# Fitting a minibinder to a PIN domain protein

A glutamine sat at the heart of the site, on a helix it shared with two tyrosines and a phenylalanine. It belonged to our target, a PIN domain protein from Bacteroidota, which we approached with a 77-residue minibinder.

Target sequence: MSGAIEKFDNKAVYLDTAPLIYYLEENASHINYLDQLFKKNEVGEFIFYTSVVTIAEVLTLPIRQGNLALADQYQYFLSETETLKLIPVNITIARLAADLRAKYGIRMPDAIYLATALEIKADWFLTNDIALKKIKELNVITLAHG

Starting binder: MKKKKRSKEKQRKFFEKMAAALLRERPDDGLGEDELEEAESIAEKYLEIFESNEDLTQAEFFRLLQDLLREIDDLRR

Predicted starting complex, target first:
Amino acid sequence: MSGAIEKFDNKAVYLDTAPLIYYLEENASHINYLDQLFKKNEVGEFIFYTSVVTIAEVLTLPIRQGNLALADQYQYFLSETETLKLIPVNITIARLAADLRAKYGIRMPDAIYLATALEIKADWFLTNDIALKKIKELNVITLAHG
Amino acid sequence: MKKKKRSKEKQRKFFEKMAAALLRERPDDGLGEDELEEAESIAEKYLEIFESNEDLTQAEFFRLLQDLLREIDDLRR
């Protein structure tokens, strides 16, 4: 069992939006795993990468609910955690996203995230979307459901 | 970790800003006088916890702030 988390040691891990939301919201099915994972990340055992576009997805619900304190708290955590890198979308990433959409028929947000992971040469792409395992250019892994 | 003391100062500023906003920000949902006193006591409790910890990671700080927010929100309804 411990092998799944230990495989991230000294690796670049792209963190997809759903696992991040599960961590921020303390999702009952996944929080025990994600707490362990973030603890290893914070002490520098590996680096998380994600997209600035994920900030928009994460903040939408608290803003819609008028919970601006929560939105500010999420933004502070995401911007101040040094071992979680927020990657802007540039032209290189946009082109890679177009290539992936043409090849696999995936939705634009997923294509941007996968393209971002390709550009930063992520060792793992951590998601909860099993359909993304078809992407051959990356090592896509899904959350352990327990 | 070359920024731990500066990180604490930045965390403190954010904590203080968030706590002040929680106590003032809800004009149409205003806390009653007793609830406001309780909210101030809750904020003081979490500030004390924050100050007593030498170095909170950002995840630990995030969880502390979530607990604060949750307790304040419980006073509303």

That glutamine, the target's Gln73, met binder residues Phe14 on the first helix and Phe62 and Leu65 on the third. Every structure and every effect on binding here came from computation, not experiment. Each trial edited the binder that was best so far, which I will call the parent.

## 1. Positions 69 and 76

We began with arginine in place of Leu69 and glycine in place of Arg76, and in silico, affinity improved over the starting design. Arg69 kept the leucine's packing against target Leu70 and, in later models, hydrogen-bonded to target Gln73. Its long stem and polar tip may have suited this mixed surface. Position 76 made no steady contact either way, though its contribution could not be separated. Both edits were carried forward.

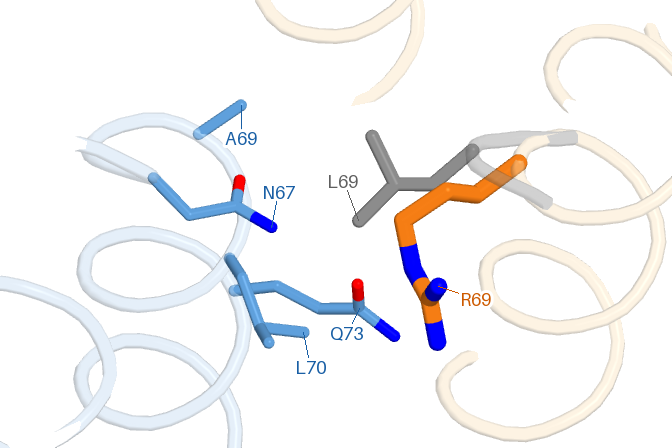
Arginine in place of Leu69 near target Asn67, Leu70 and Gln73, with the old side chain gray, the new one orange and target residues blue. Throughout, dashed lines are the polar contacts of just the one model drawn; the text counts only contacts that most of the models share.

## 2. Positions 58 and 62

With asparagine in place of Gln58 and isoleucine in place of Phe62, the target was predicted to be held more weakly. Asn58 traded packing against target Phe77 and Glu80 for hydrogen bonds, while Ile62 lost the ring's reach to target Leu24 and Tyr74. The new bonds apparently did not repay the lost packing, and the parent stayed.

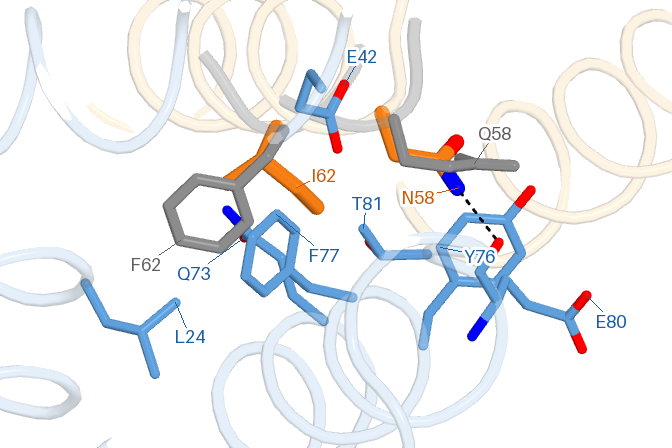
Asparagine in place of Gln58 and isoleucine in place of Phe62, with target Leu24, Gln73, Phe77 and Glu80.

## 3. Positions 60 and 61

The variant with leucine in place of Glu60 and tyrosine in place of Phe61 probably bound far less strongly, by our calculations. Phe61 had rested against target Tyr76, while Glu60 had no steady partner. The variant could not be placed reliably on the target, so its contacts offered no explanation. We dropped it.

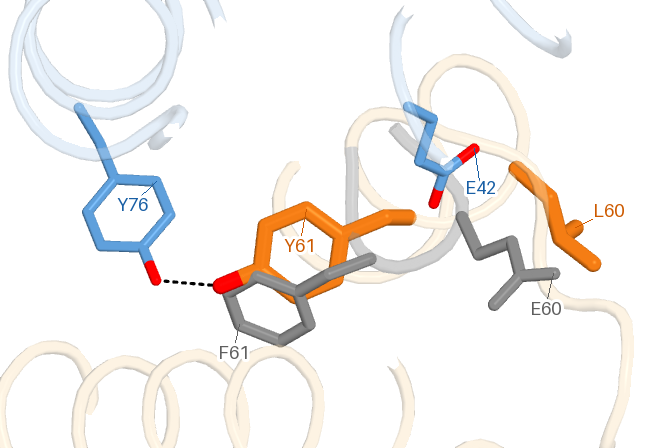
Leucine in place of Glu60 and tyrosine in place of Phe61, beside target Glu42 and Tyr76.

## 4. Positions 59 and 66

Next came histidine in place of Ala59 and asparagine in place of Gln66, and computed affinity rose. The alanine had only grazed the target, whereas histidine hydrogen-bonded to target Tyr23 and packed against it, Asp35, Lys39 and Glu42. A polar ring plausibly filled unused space among these polar neighbors. Asn66 kept a hydrogen bond to target Gln73 and swapped one to the Leu24 backbone for one to Glu26. The pair entered the parent.

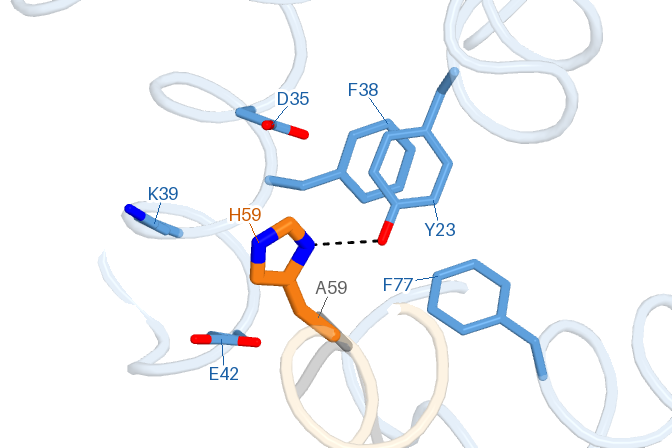
Histidine in place of Ala59, among target Tyr23, Asp35, Lys39 and Glu42.

## 5. Positions 58 and 65

Serine in place of Gln58, with phenylalanine in place of Leu65, loosened the predicted hold. Serine hydrogen-bonded to the backbone of target Glu80 but, like asparagine earlier, gave up packing on Phe77, suggesting that length mattered here. Phe65 found no partner beyond the leucine's, target Gln73. Neither edit was kept.

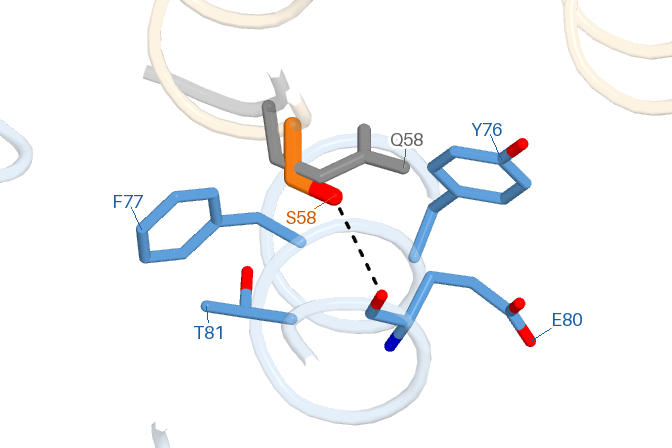
Serine in place of Gln58, near target Phe77, Glu80 and Thr81.

## 6. Positions 61 and 66

With histidine in place of Phe61 and tyrosine in place of Asn66, the binder was expected to bind far less strongly. His61 still touched target Tyr76, though with a more polar ring. Tyr66 lay against target Glu26 but lost the asparagine's hydrogen bonds to Glu26 and Gln73. Either change could have been costly, and the parent stood.

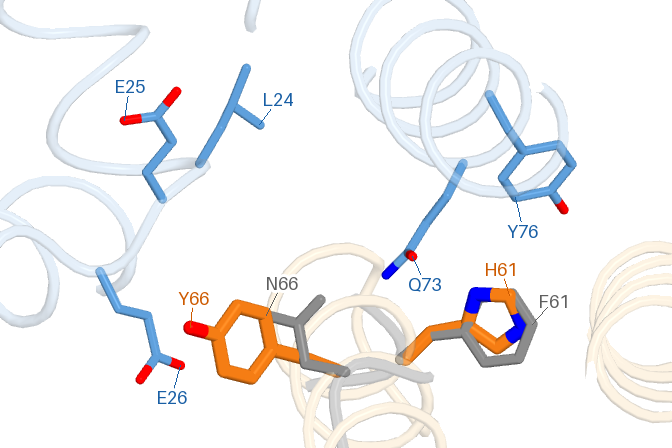
Histidine in place of Phe61 and tyrosine in place of Asn66, with target Glu26, Gln73 and Tyr76.

## 7. Positions 14 and 25

For alanine in place of Phe14 and lysine in place of Glu25, affinity declined in silico. Phe14 had spanned target Asp72, Gln73 and Tyr76, but alanine reached only Tyr76, a likely source of the loss. In the binder's loop, Lys25 gave up the glutamate's faint touch on target Leu68 and Ala69. We kept the parent.

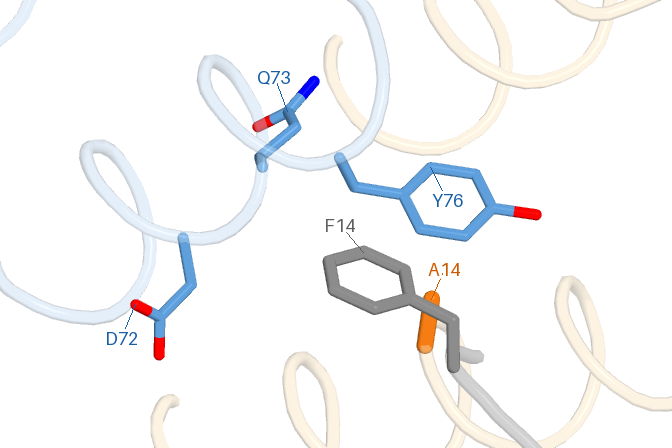
Alanine in place of Phe14, facing target Asp72, Gln73 and Tyr76.

## 8. Positions 14 and 69

Tryptophan in place of Phe14 and tyrosine in place of Arg69 gave a weaker modelled grip. Trp14 kept all three packing partners and added a hydrogen bond to target Gln73, while Tyr69 hydrogen-bonded to target Asn67 instead of Gln73. Binder Gln58 also slipped off target Phe77. These exchanges did not clearly explain the decline, and the pair was discarded.

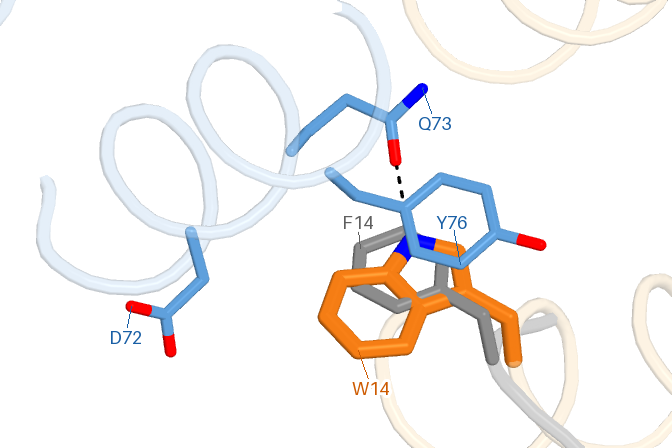
Tryptophan in place of Phe14, against target Asp72, Gln73 and Tyr76.

## 9. Positions 62 and 75

The variant with glutamine in place of Phe62 and valine in place of Leu75 was predicted to bind about as strongly as the parent. Gln62 lost target Tyr23, Leu24 and Tyr74, but still packed on Gln73 and Phe77 and hydrogen-bonded to Gln73. Position 75 stayed clear of the target. The ring seemed more replaceable than its many neighbors implied, but the parent remained.

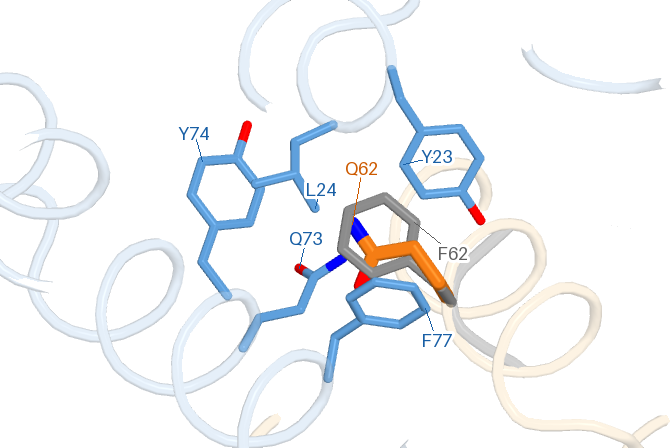
Glutamine in place of Phe62, among target Tyr23, Leu24, Gln73, Tyr74 and Phe77.

## 10. Positions 14 and 59

When tryptophan in place of Phe14 was paired with asparagine in place of His59, computed affinity fell sharply. Asn59 kept the hydrogen bond to target Tyr23 and touched Phe77, but lost packing on Tyr23, Asp35 and Lys39. This suggested that histidine offered bulk as well as a bond, although Trp14, now off target Gln73, may have shared the blame. Both edits were dropped.

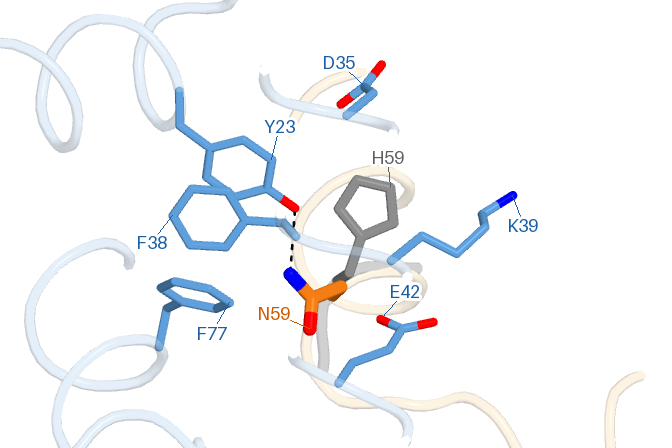
Asparagine in place of His59, near target Tyr23, Asp35, Lys39 and Glu42.

## 11. Positions 25 and 65

With glutamine in place of Glu25 and valine in place of Leu65, the target was expected to be held less tightly. Gln25 had no steady contact, and Val65 still packed on target Gln73. A shorter, branched side chain might have fitted the helix less well, but the contacts left the cause open. The parent was unchanged.

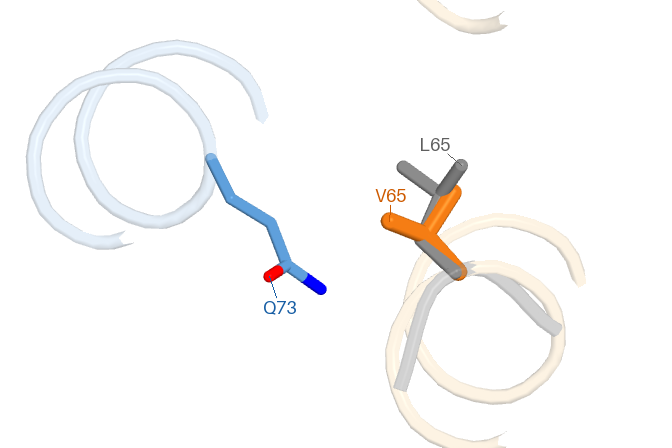
Valine in place of Leu65, beside target Gln73.

## 12. Positions 7 and 18

The variant with lysine in place of Ser7 and isoleucine in place of Met18 probably bound more strongly, according to the model. Position 7 had no steady partner before or after. Met18 had packed on target Gln73, whereas Ile18 settled on Ala69, a natural match for a nonpolar side chain. Methionine had made the same shift in several weaker variants, so that contact alone did not explain the gain. Both edits were carried forward.

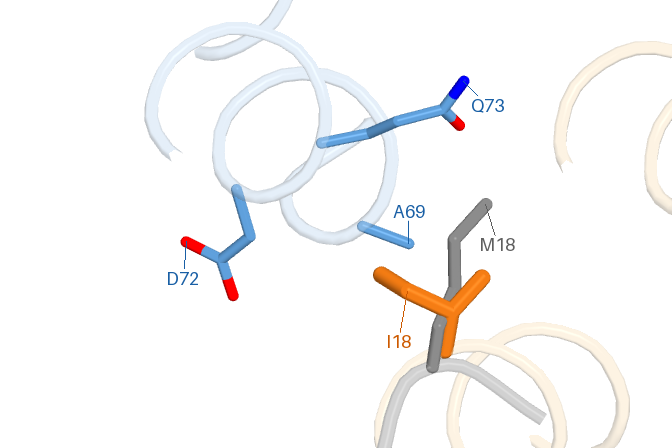
Isoleucine in place of Met18, near target Ala69, Asp72 and Gln73.

## 13. Positions 56 and 62

Methionine in place of both Leu56 and Phe62 left affinity on par with the parent in silico. Loop position 56 remained out of contact. Met62 lost target Tyr23 and Leu24 but retained Gln73, Tyr74 and Phe77, so a flexible, unbranched chain again seemed able to substitute for the ring. We stayed with the parent.

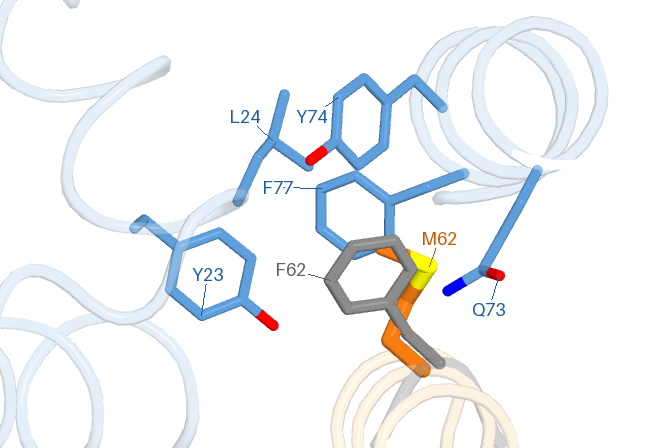
Methionine in place of Phe62, among target Tyr23, Leu24, Gln73, Tyr74 and Phe77.

## 14. Positions 11 and 25

Arginine in place of Gln11 and glutamine in place of Glu25 weakened the predicted hold. Both positions only brushed the target before and after, but binder Arg69 lost its hydrogen bond to target Gln73. Every variant lacking Glu25 had fared worse, hinting that its charge helped, though it was never changed alone. The pair was set aside.

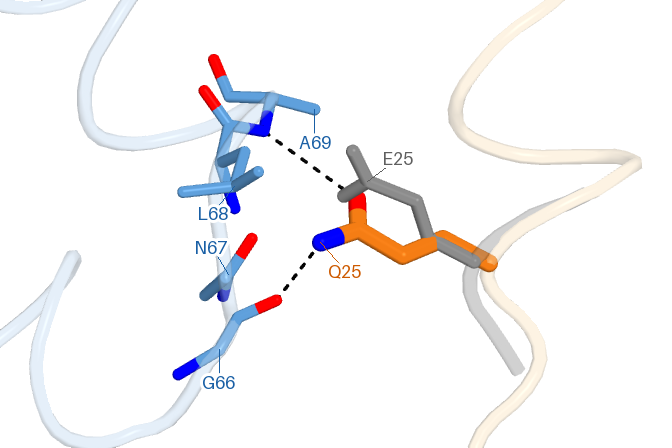
Glutamine in place of Glu25, near target Asn67, Leu68 and Ala69.

## 15. Positions 20 and 32

With valine in place of Ala20 and serine in place of Gly32, modelled binding was about as strong as before. Neither position, one in the first helix and one in a loop, steadily touched the target in either form, which fitted the outcome. The parent was retained.

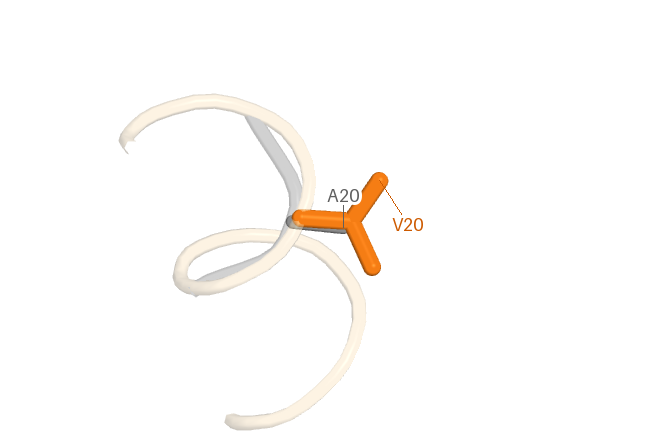
Valine in place of Ala20, with no target residue close enough to draw.

## 16. Positions 3 and 21

For asparagine in place of Lys3 and methionine in place of Ala21, computed affinity was roughly level with the parent's. Asn3 gave up a salt bridge to target Glu82, while Met21 turned a glancing touch on target Ala69 into packing on Leu68 and Ala69. The effects may have cancelled, or both may have been small. Neither edit was adopted.

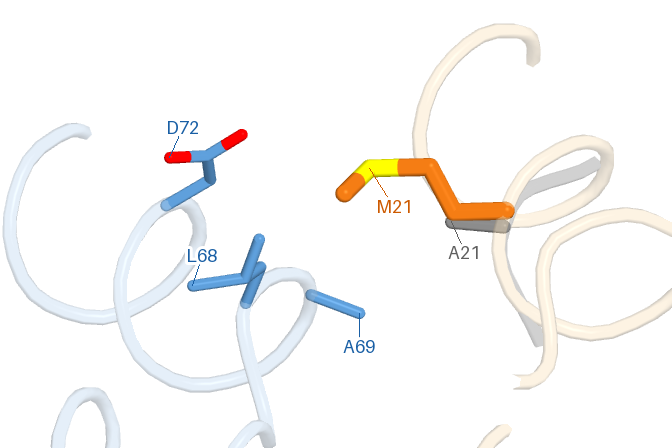
Methionine in place of Ala21, beside target Leu68, Ala69 and Asp72.

## What the target wanted

The best design came from trial 12 and carried Lys7, Ile18, His59, Asn66, Arg69 and Gly76. It had a confidently modelled interface and was predicted to bind far better than the start.

Final binder: MKKKKRKKEKQRKFFEKIAAALLRERPDDGLGEDELEEAESIAEKYLEIFESNEDLTQHEFFRLLNDLRREIDDLGR

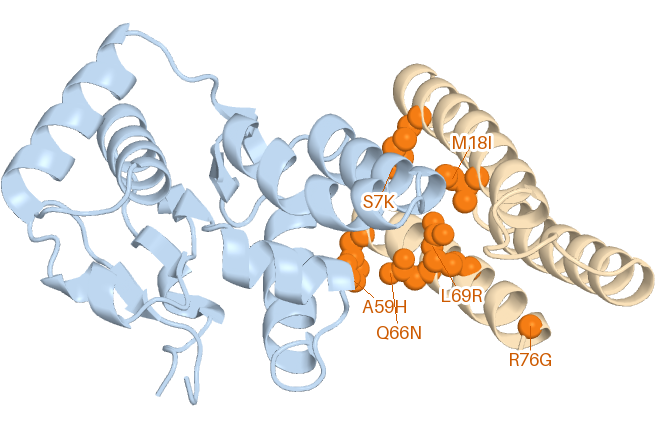
The final complex, with the target pale blue, the binder pale orange and side chains that differ from the start as orange spheres.

Since edits always came in pairs, the lessons for single positions remained inferences. The predictions favored phenylalanines at binder positions 14 and 61 against target Tyr76, leucine at 65 against target Gln73, and isoleucine at 18 on target Ala69. Position 62 lay against target Gln73 and Phe77 and accepted phenylalanine, methionine or glutamine.

Around that core, they favored polar side chains of the right reach: Gln58 across target Phe77, His59 at target Tyr23, and Asn66 and Arg69 bonding to target Gln73. The binder's Lys10, Lys17, Arg63 and Arg70, none of them edited, paired with the target's acidic rim of Glu80, Asp72, Asp35 and Glu26.

The predictions argued against shortening binder residues 58 or 59, resizing 14 or 65, making the ring at 61 more polar, putting tyrosine at 66 or 69, and removing Glu25.